Client: The target is pEK499-p136, a HEPN domain-containing protein from Alphaproteobacteria, or possibly one domain of it: MGNPTHFSLEVPKRAHQLLRDLYEQLSDSDGTRLPLKATFLLSISMPIVILPIERILKYKQKRAEGHMNDAVLNPRLADAVDRAIDLKGKVHEAKFFTGPWQYATLERGAGFPNLAVEGLPDSVAAQLDAPEAVERARSLAADTFCRILRNALAHGGVLYLDQHGRSNSGAPVCRFAFVSTDRLNNPTKLHFLRIKMADYRAFLQLWVDWLNREAIDEVLAEDLGLDESDTEAVAIPEAAANAAGD

The starting design is a 92-residue minibinder: GRRYRRRFADFDDMTEAEAQREFRSEGGLPMWAFFFIQILLKIVGPDIDPEDRDELVALAEAIAESDDDEDDIIRLMAQFMMALFDVVERRR

Modelled complex:
């Protein structure tokens, strides 16, 4: 088994193609049962979103923490990212951004609501419904938007919402809320990004288009040169490789 | 047998509400491959060789059992996706 040194960059494109091929087939099925379209869309979007954001956020985070020189600093990636996007600029200026997204926060004093039990709090849903929520999302720094989305996906902070943007397990899923904390900087604040499923699919298309045309071409060329580094081999751990090889 | 295979034996009738609950209770990335492979197997399962399915299940189990290092889980996610693409291309 070779070392798939380009998989973090190939995976979003190929996963998105798989989404397009299979999601439309699910739409053509005559299922009267609840198809898992929302869970499929969510699940396949995780490698599409997480893998590129990890490279972008690790670059940004290590720079901010003063670990840049120690890190797997990738100067070609840094150059590609700086040319393609202003990570400190407003996210609506980024070529991958389409929505509308809605953004709200919840500060807590002594405790957070239990989102696993309570779903989306009514007070947060009201903030997300306000017209200002769209501009709040548009005005997020690009790196903050990416961090909120990535952390929500990585840590299970996703709420399925009905057509009215509310938690309702008896209704079809029409929207996602992506929920995360900033555990390192402000563990008492929750961040909520909400989007319609159709708009999320459009976002994923534009995201992959951006990766393919403006950022990923330069990063792919850099990967060919930089995969000789200490982290060149994203090797399967020996235990995982044995499990995979059975 | 494998723990992943036994846990997924009763996945056929899972609803969106149940899937959301599992995502939230199990912490996202560790359970991601379980849900993704189960949904995929509902769509294309009859066309996948049992040996290929077992390989994907083994990788999903490795992701679920990887406790601590998000970087390792993310790398395993990428490897899972590449293996999946190879399996899908072979059945064509």
């Amino acid at each position: 088994m070779g070392n798939p040194t380009h998989f973090s960059l190939e995976v979003p494109k190929r996963a998105h193609q798989l989404l397009r091929d299979l999601y439309e087939q699910l739409s053509d099925s005559d299922g009267t049962r609840l198809p898992l379209k929302a869970t499929f869309l969510l699940s396949i979007s995780m490698p599409i979103v997480i893998l590129p954001i990890e490279r972008i956020l690790k670059y940004k985070q290590k720079r901010a923490e003063g670990h840049m020189n120690d890190a797997v600093l990738n100067p070609r990636l840094a150059d590609a990212v700086d040319r393609a996007i202003d990570l400190k600029g407003k996210v609506h200026e980024a070529k991958f951004f389409t929505g509308p997204w809605q953004y709200a926060t919840l500060e807590r004093g002594a405790g957070f609501p239990n989102l696993a039990v309570e779903g989306l709090p009514d007070s947060v849903a009201a903030q997300l419904d306000a017209p200002e929520a769209v501009e709040r999302a548009r005005s997020l720094a690009a790196d903050t938007f990416c961090r909120i989305l990535r952390n929500a996906l990585a840590h299970g902070g996703v709420l399925y919402l009905d057509q009215h943007g509310r938690s309702n397990s008896g209704a079809p899923v029409c929207r996602f809320a992506f929920v995360s904390t900033d555990r390192l900087n402000n563990p008492t604040k929750l961040h909520f990004l909400r989007i319609k499923m159709a708009d999320y699919r459009a976002f994923l298309q534009l995201w992959v288009d951006w990766l393919n045309r403006e950022a990923i071409d330069e990063v792919l060329a850099e990967d060919l040169g930089l995969d000789e580094s200490d982290t060149e081999a994203v090797a399967i751990p020996e235990a995982a490789a044995n499990a995979a090889g059975d | 047998g494998r723990r992943y295979r036994r846990r997924f034996a009763d996945f056929d009738d899972m609803t969106e509400a149940e899937a959301q609950r599992e995502f939230r209770s199990e912490g996202g990335l560790p359970m991601w491959a379980f849900f993704f492979i189960q949904i995929l197997l509902k769509i294309v399962g009859p066309d996948i060789d049992p040996e290929d399915r077992d390989e994907l299940v083994a990788l999903a189990e490795a992701i679920a059992e990887s406790d601590d290092d998000e970087d390792d889980i993310i790398r395993l996610m990428a490897q899972f996706m590449m293996a999946l693409f190879d399996v899908v291309e072979r059945r064509r």

How does it sit?

Consultant: Every structure and binding outcome here comes from a model, not from an experiment. The binder's first helix lies against the target's Leu36 to Thr39 stretch and the strand bearing Leu159 and Tyr160. Its second covers target Phe40 to Pro47. Its fourth runs past target Phe7, Val11, Arg14 and Glu54. Each round is judged against the parent, the best design so far.

Client: Binder Ala17, in the first helix, only grazes target Ser169. In what direction, if any, would A17H move binding?

Consultant: In neither; predicted binding stays put. The histidine rests against Ser169, but one peripheral contact probably adds too little. The parent stands.

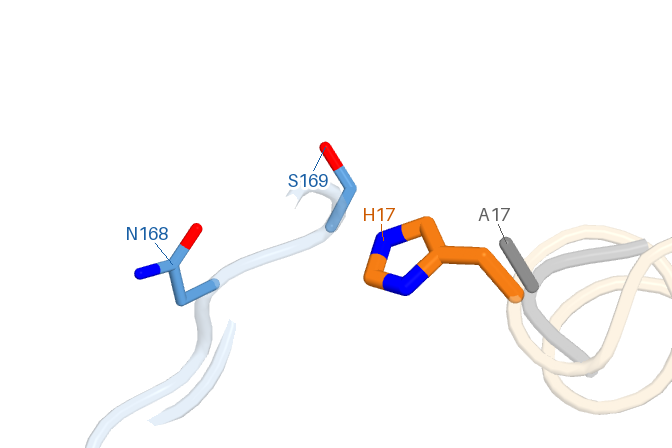
A17H near target Asn168 and Ser169, with the old side chain gray, the new one orange and target residues blue. Dashes in these pictures mark polar contacts in a single prediction; only those that persist from model to model count as bonds in the text.

Client: Binder Glu16 lies against target Leu36, Ala38, Tyr160 and Val173, hydrogen-bonding to Thr39 and the backbone of Lys37 through Thr39. Does E16D outperform the parent?

Consultant: No, they are predicted to perform alike, so glutamate stays. The shorter aspartate loses target Lys37 and Val173 but holds the bonds to Ala38 and Thr39 and adds a backbone bond to Pro35, apparently an even trade.

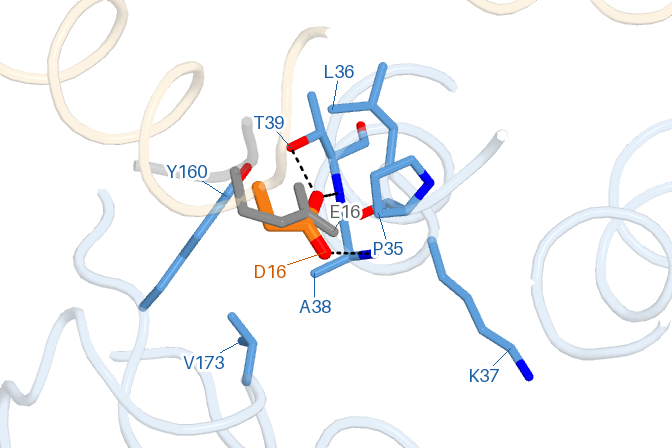
E16D beside target Pro35 through Thr39, Tyr160 and Val173.

Client: Binder Gly28, in a loop, skims target Met46 and Leu153 through Gly156. Suppose G28S were introduced. What would happen?

Consultant: Probably little change in modelled binding, and it is not kept. Serine hydrogen-bonds to the target backbone at Leu153, Ala154 and Gly156, but binder Leu29 loses its backbone bond to target Ala154. Gains and losses may cancel.

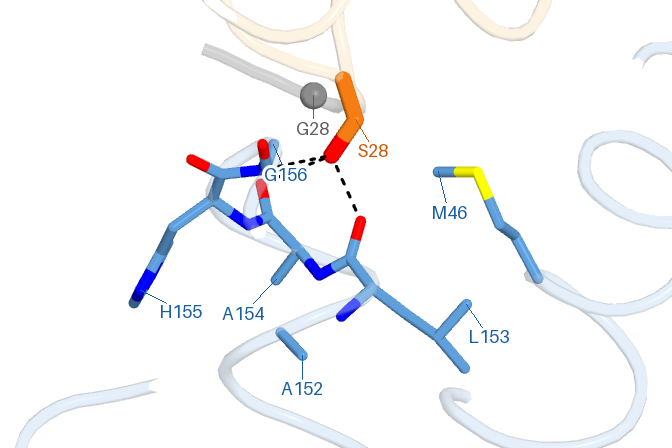
G28S with target Met46 and Ala152 through Gly156.

Client: Binder Arg2, near the chain's start, has no lasting target contact. If R2E were adopted, would it be worth keeping?

Consultant: Not especially; predicted binding barely changes. Glutamate finds no partner either, which likely explains why reversing the charge matters so little.

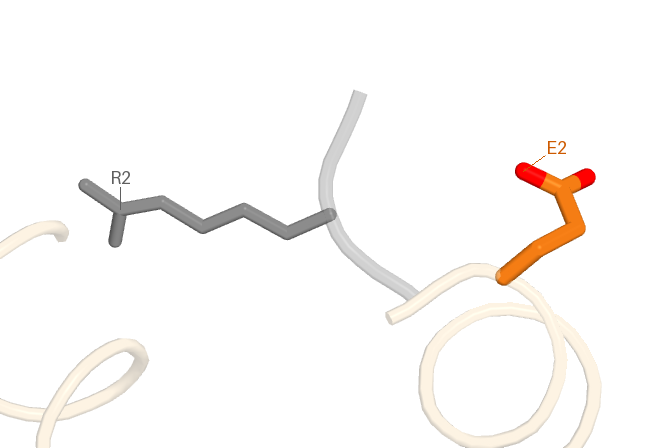
R2E with the old binder laid onto the new pose and no target residue near enough to draw.

Client: Back to binder Glu16 and its hydrogen bonds around target Thr39. Which way would E16M move binding?

Consultant: The prediction stays level, and the parent remains. Methionine cannot make those side-chain bonds and instead touches target Pro35, Tyr160 and Ser169. The binder shifts, and its Phe11 and Met14 engage target Leu34, perhaps compensating.

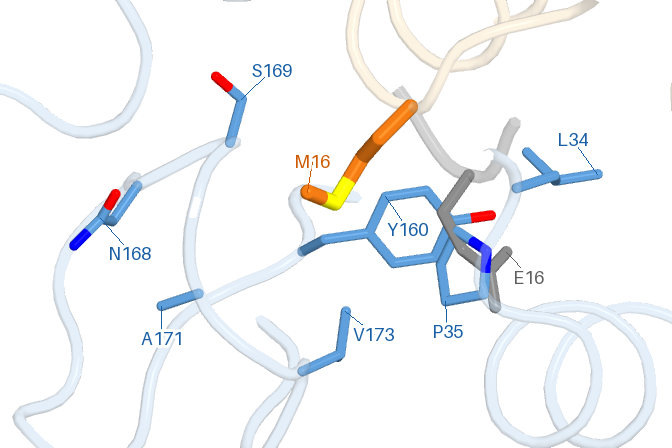
E16M among target Leu34, Pro35, Tyr160, Ser169 and Val173.

Client: Binder Phe23, in the first helix, sits against target Leu42 and Met46. Does F23Y outperform the parent?

Consultant: No, their computed binding is similar, so phenylalanine stays. Tyrosine keeps both contacts, adds target Gly156 and Val158, and hydrogen-bonds to the backbone of Leu153. The new bond may only repay the cost of taking a hydroxyl out of water.

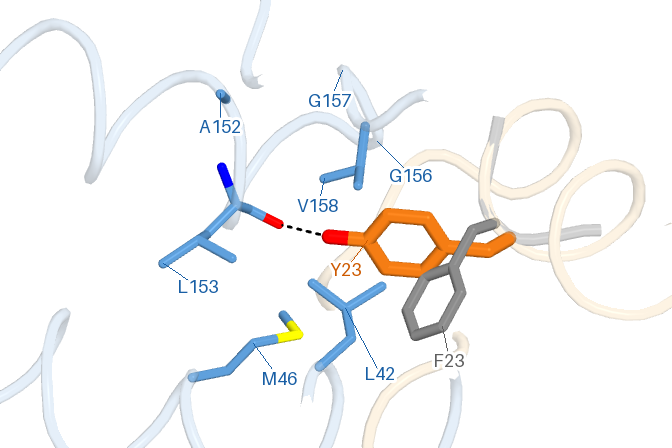
F23Y with target Leu42, Met46, Leu153, Gly156 and Val158.

Client: Suppose F23T replaced that same ring on target Leu42 and Met46. What would happen?

Consultant: Binding is predicted to weaken, so it is dropped. Threonine only brushes target Gly156, the binder moves, and its Trp32 and Glu70 lose hydrogen bonds to target Ser43 and His155. A short, branched side chain may leave this space poorly filled.

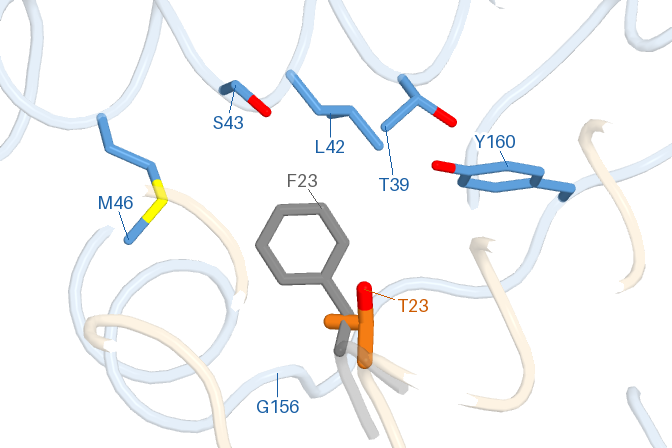
F23T near target Thr39, Leu42, Met46 and Gly156.

Client: Binder Phe36, in the second helix, contacts target Phe40, Ser43 and Ile44. Would F36L be worth keeping?

Consultant: Yes, predicted binding improves, and this becomes the parent. Leucine touches the same three residues, and binder Val88 now reaches target Leu18. Binder Trp32 loses its hydrogen bond to target Ser43, and binder Glu70 its links to target Arg150 and His155. The smaller hydrophobic side chain may let the helices seat better, though the contacts alone don't establish that.

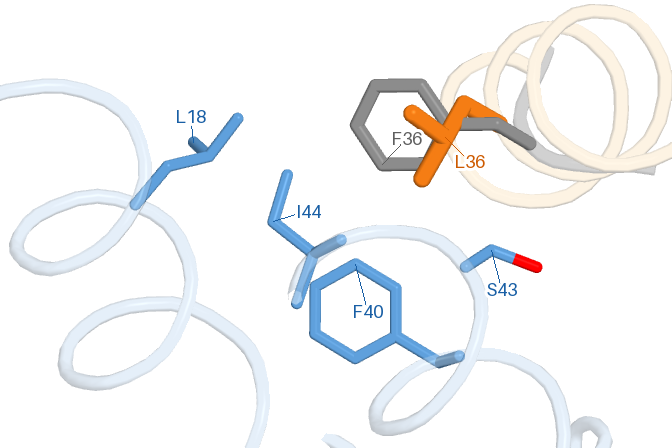
F36L with target Leu18, Phe40, Ser43 and Ile44.

Client: Binder Ile43, further along that helix, leans on target Leu22 and Leu26. In what direction would I43P move binding?

Consultant: In no direction, by the prediction, so isoleucine stays. Proline makes no stable target contact and usually strains a helix. Binder Phe23 gains target Gly156 and Val158, which may offset the loss.

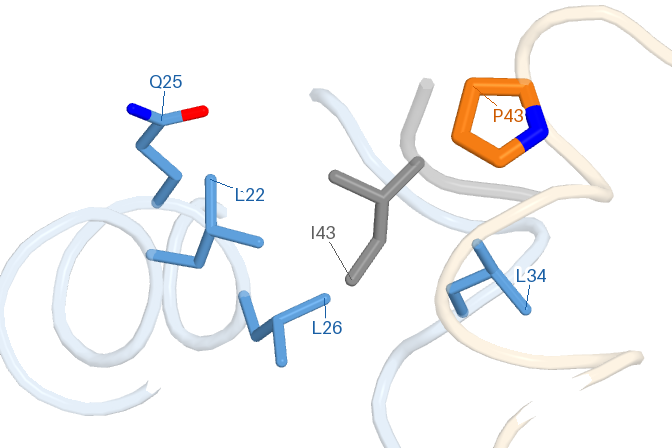
I43P near target Leu22, Gln25, Leu26 and Leu34.

Client: In this parent, binder Phe23 touches target Thr39 and Leu42. Does F23R outperform it?

Consultant: No, they are modelled to perform alike, and the parent holds. Arginine only grazes target Arg33, Ala116 and Val117. The binder repositions, losing some Glu16 contacts while its Glu70 regains the salt bridge to target Arg150. That rearrangement may compensate, but the contacts don't clearly explain why arginine is tolerated when threonine is not.

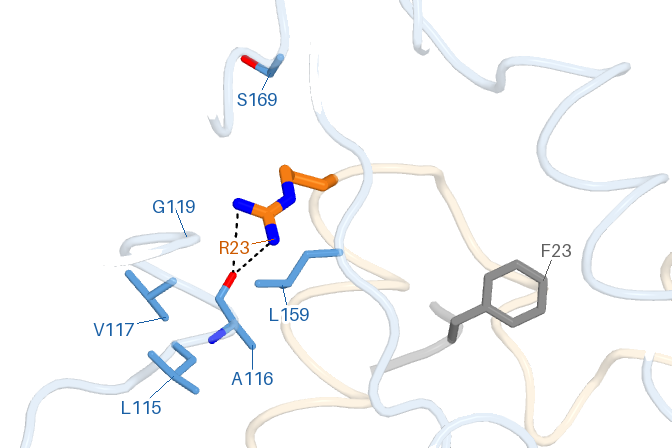
F23R with the old binder laid onto the new pose, showing target Leu115, Ala116, Val117 and Leu159.

Client: Binder Arg24, in the first helix, touches target Ala116 and hydrogen-bonds to its backbone. Suppose R24I were introduced?

Consultant: Little change is expected in binding, and it is not carried forward. Isoleucine keeps the contact without the bond, suggesting that the bond contributes little.

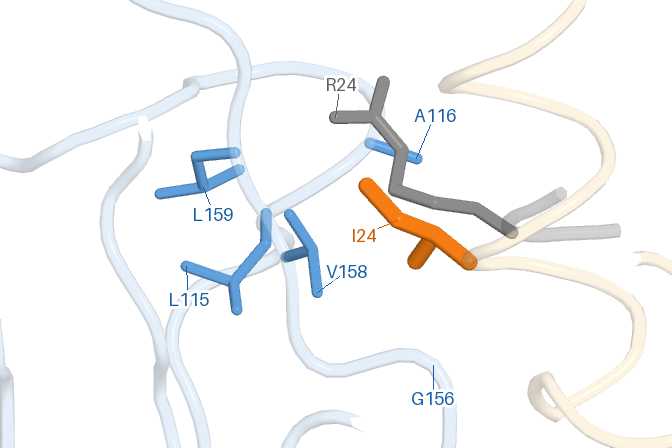
R24I beside target Leu115, Ala116 and Leu159.

Client: Arg92, the binder's terminal residue, has no consistent target contact in this parent. Would R92Y be worth keeping?

Consultant: Not especially; computed binding hardly moves. Tyrosine settles against target Leu22, but a contact from a presumably mobile chain end may be worth little.

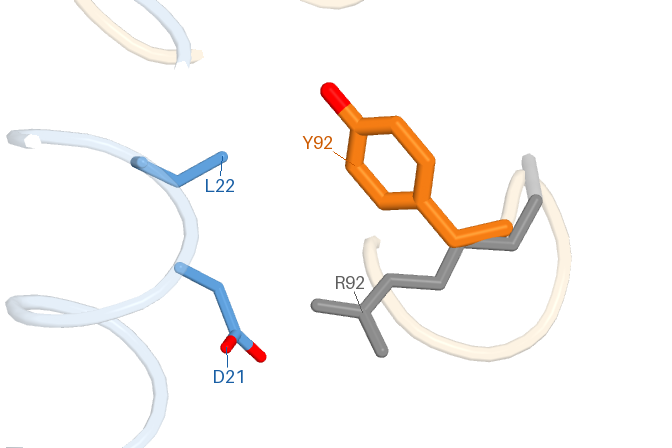
R92Y next to target Asp21 and Leu22.

Client: Binder Ile74, in the fourth helix, rests on target Leu51 and Glu54. In what direction would I74Y move binding?

Consultant: Upward, in the prediction, making this the new parent, with F36L retained. Tyrosine lies against target Ile50, Leu51, Glu54 and Arg55 and hydrogen-bonds to Glu54 and Arg150. It likely suits this mixed surface because the ring covers nonpolar atoms while the hydroxyl can both donate and accept hydrogen bonds. Binder Ile39 also gains target Leu36 and Thr39, though binder Phe11 leaves that leucine.

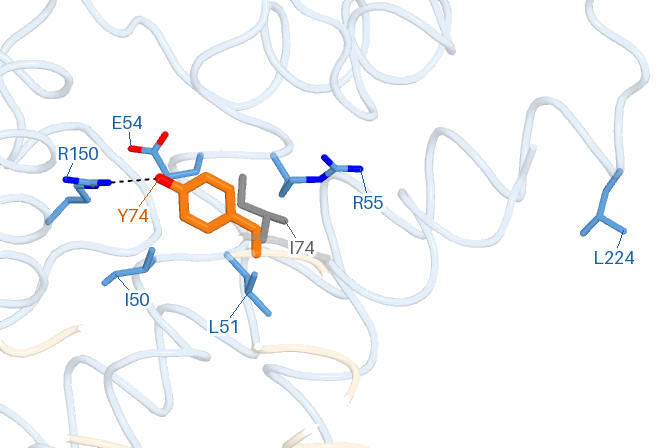
I74Y among target Ile50, Leu51, Glu54, Arg55 and Arg150.

Client: Binder Glu16 now touches target Pro35, Leu36, Ala38, Tyr160 and Val173, with its hydrogen bonds to Lys37 through Thr39 intact. Does E16D outperform this parent?

Consultant: No, the two are predicted to bind comparably, so glutamate remains. Aspartate keeps only target Leu36, Tyr160 and the bonds to Thr39. As with methionine, the full network seems dispensable.

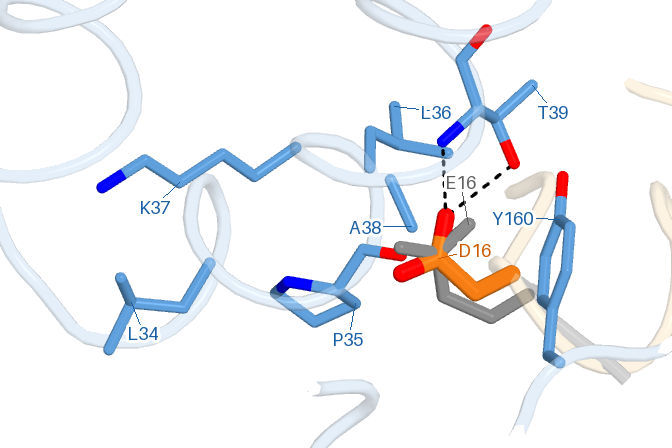
E16D alongside target Leu34 through Thr39 and Tyr160.

Client: Binder Ala19, a helical turn away, sits on target Thr39. Suppose A19H were introduced. What would happen?

Consultant: Modelled binding weakens, and alanine stays. Histidine reaches target Leu34 and Pro35 and hydrogen-bonds to Thr39, but binder Glu16 loses bonds to target Lys37 and Thr39, and binder Gly28 its backbone bond to target Ala154. Since Glu16's bonds can be spared, the likelier problem is a bulky ring disturbing how the helix seats.

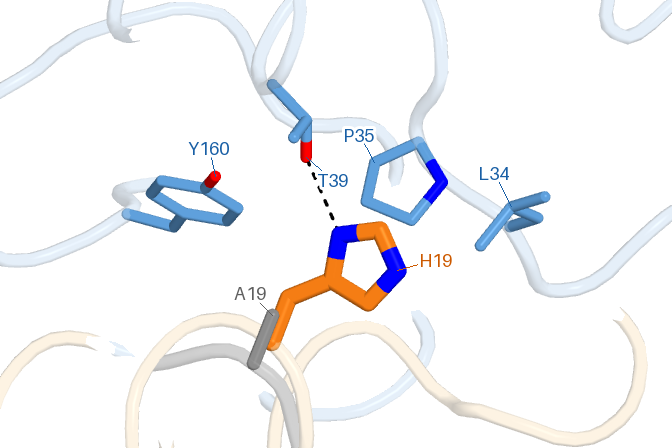
A19H with target Leu34, Pro35, Thr39 and Tyr160.

Client: Binder Ala17 has no persistent target contact in this parent. If A17H were adopted here, would it be worth keeping?

Consultant: Not especially; predicted binding is about the same. Histidine again meets only target Ser169, apparently too marginal a contact to matter.

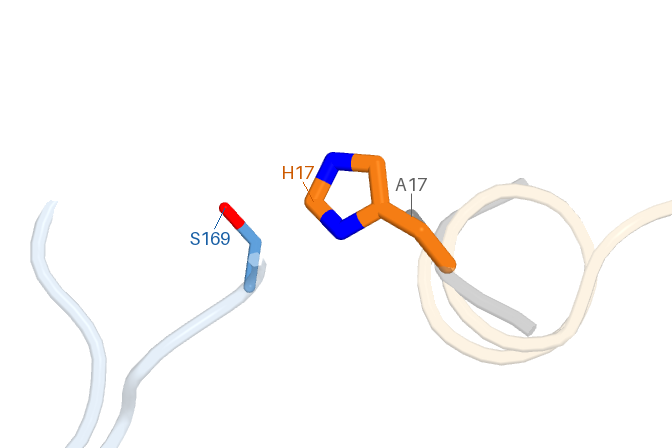
A17H beside target Ser169.

Client: Which design comes out best, and what does this target want?

Consultant: The best is F36L/I74Y, predicted to bind far better than the start, with a confidently modelled interface: GRRYRRRFADFDDMTEAEAQREFRSEGGLPMWAFFLIQILLKIVGPDIDPEDRDELVALAEAIAESDDDEDDIYRLMAQFMMALFDVVERRR

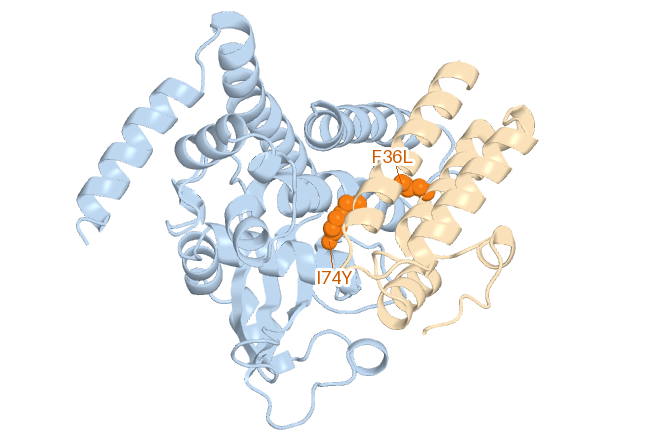
The whole final complex, target pale blue and binder pale orange, with side chains that differ from the start as orange spheres.

The predictions favor a broad hydrophobic face with polar groups where the target offers partners. At binder position 36, leucine is preferred to phenylalanine against target Phe40, Ser43 and Ile44. At 74, tyrosine is preferred to isoleucine, covering target Ile50 and Leu51 while bonding to Glu54 and Arg150. Binder Trp32, Ile39, Met77, Met81 and Phe85 supply much of the remaining packing, and Glu89 pairs with target Arg14, though none of these is varied here.

In the first helix, the predictions favor small alanine at 19, against target Thr39, and a large side chain at 23, where the aromatic rings keep contact with target Leu42. Binder positions 2, 16, 17, 24, 28, 43 and 92 tolerate the substitutions tried without a predicted gain. Avoid histidine's bulk at 19 and a short side chain like threonine at 23, and don't assume that an extra contact or hydrogen bond will raise predicted binding.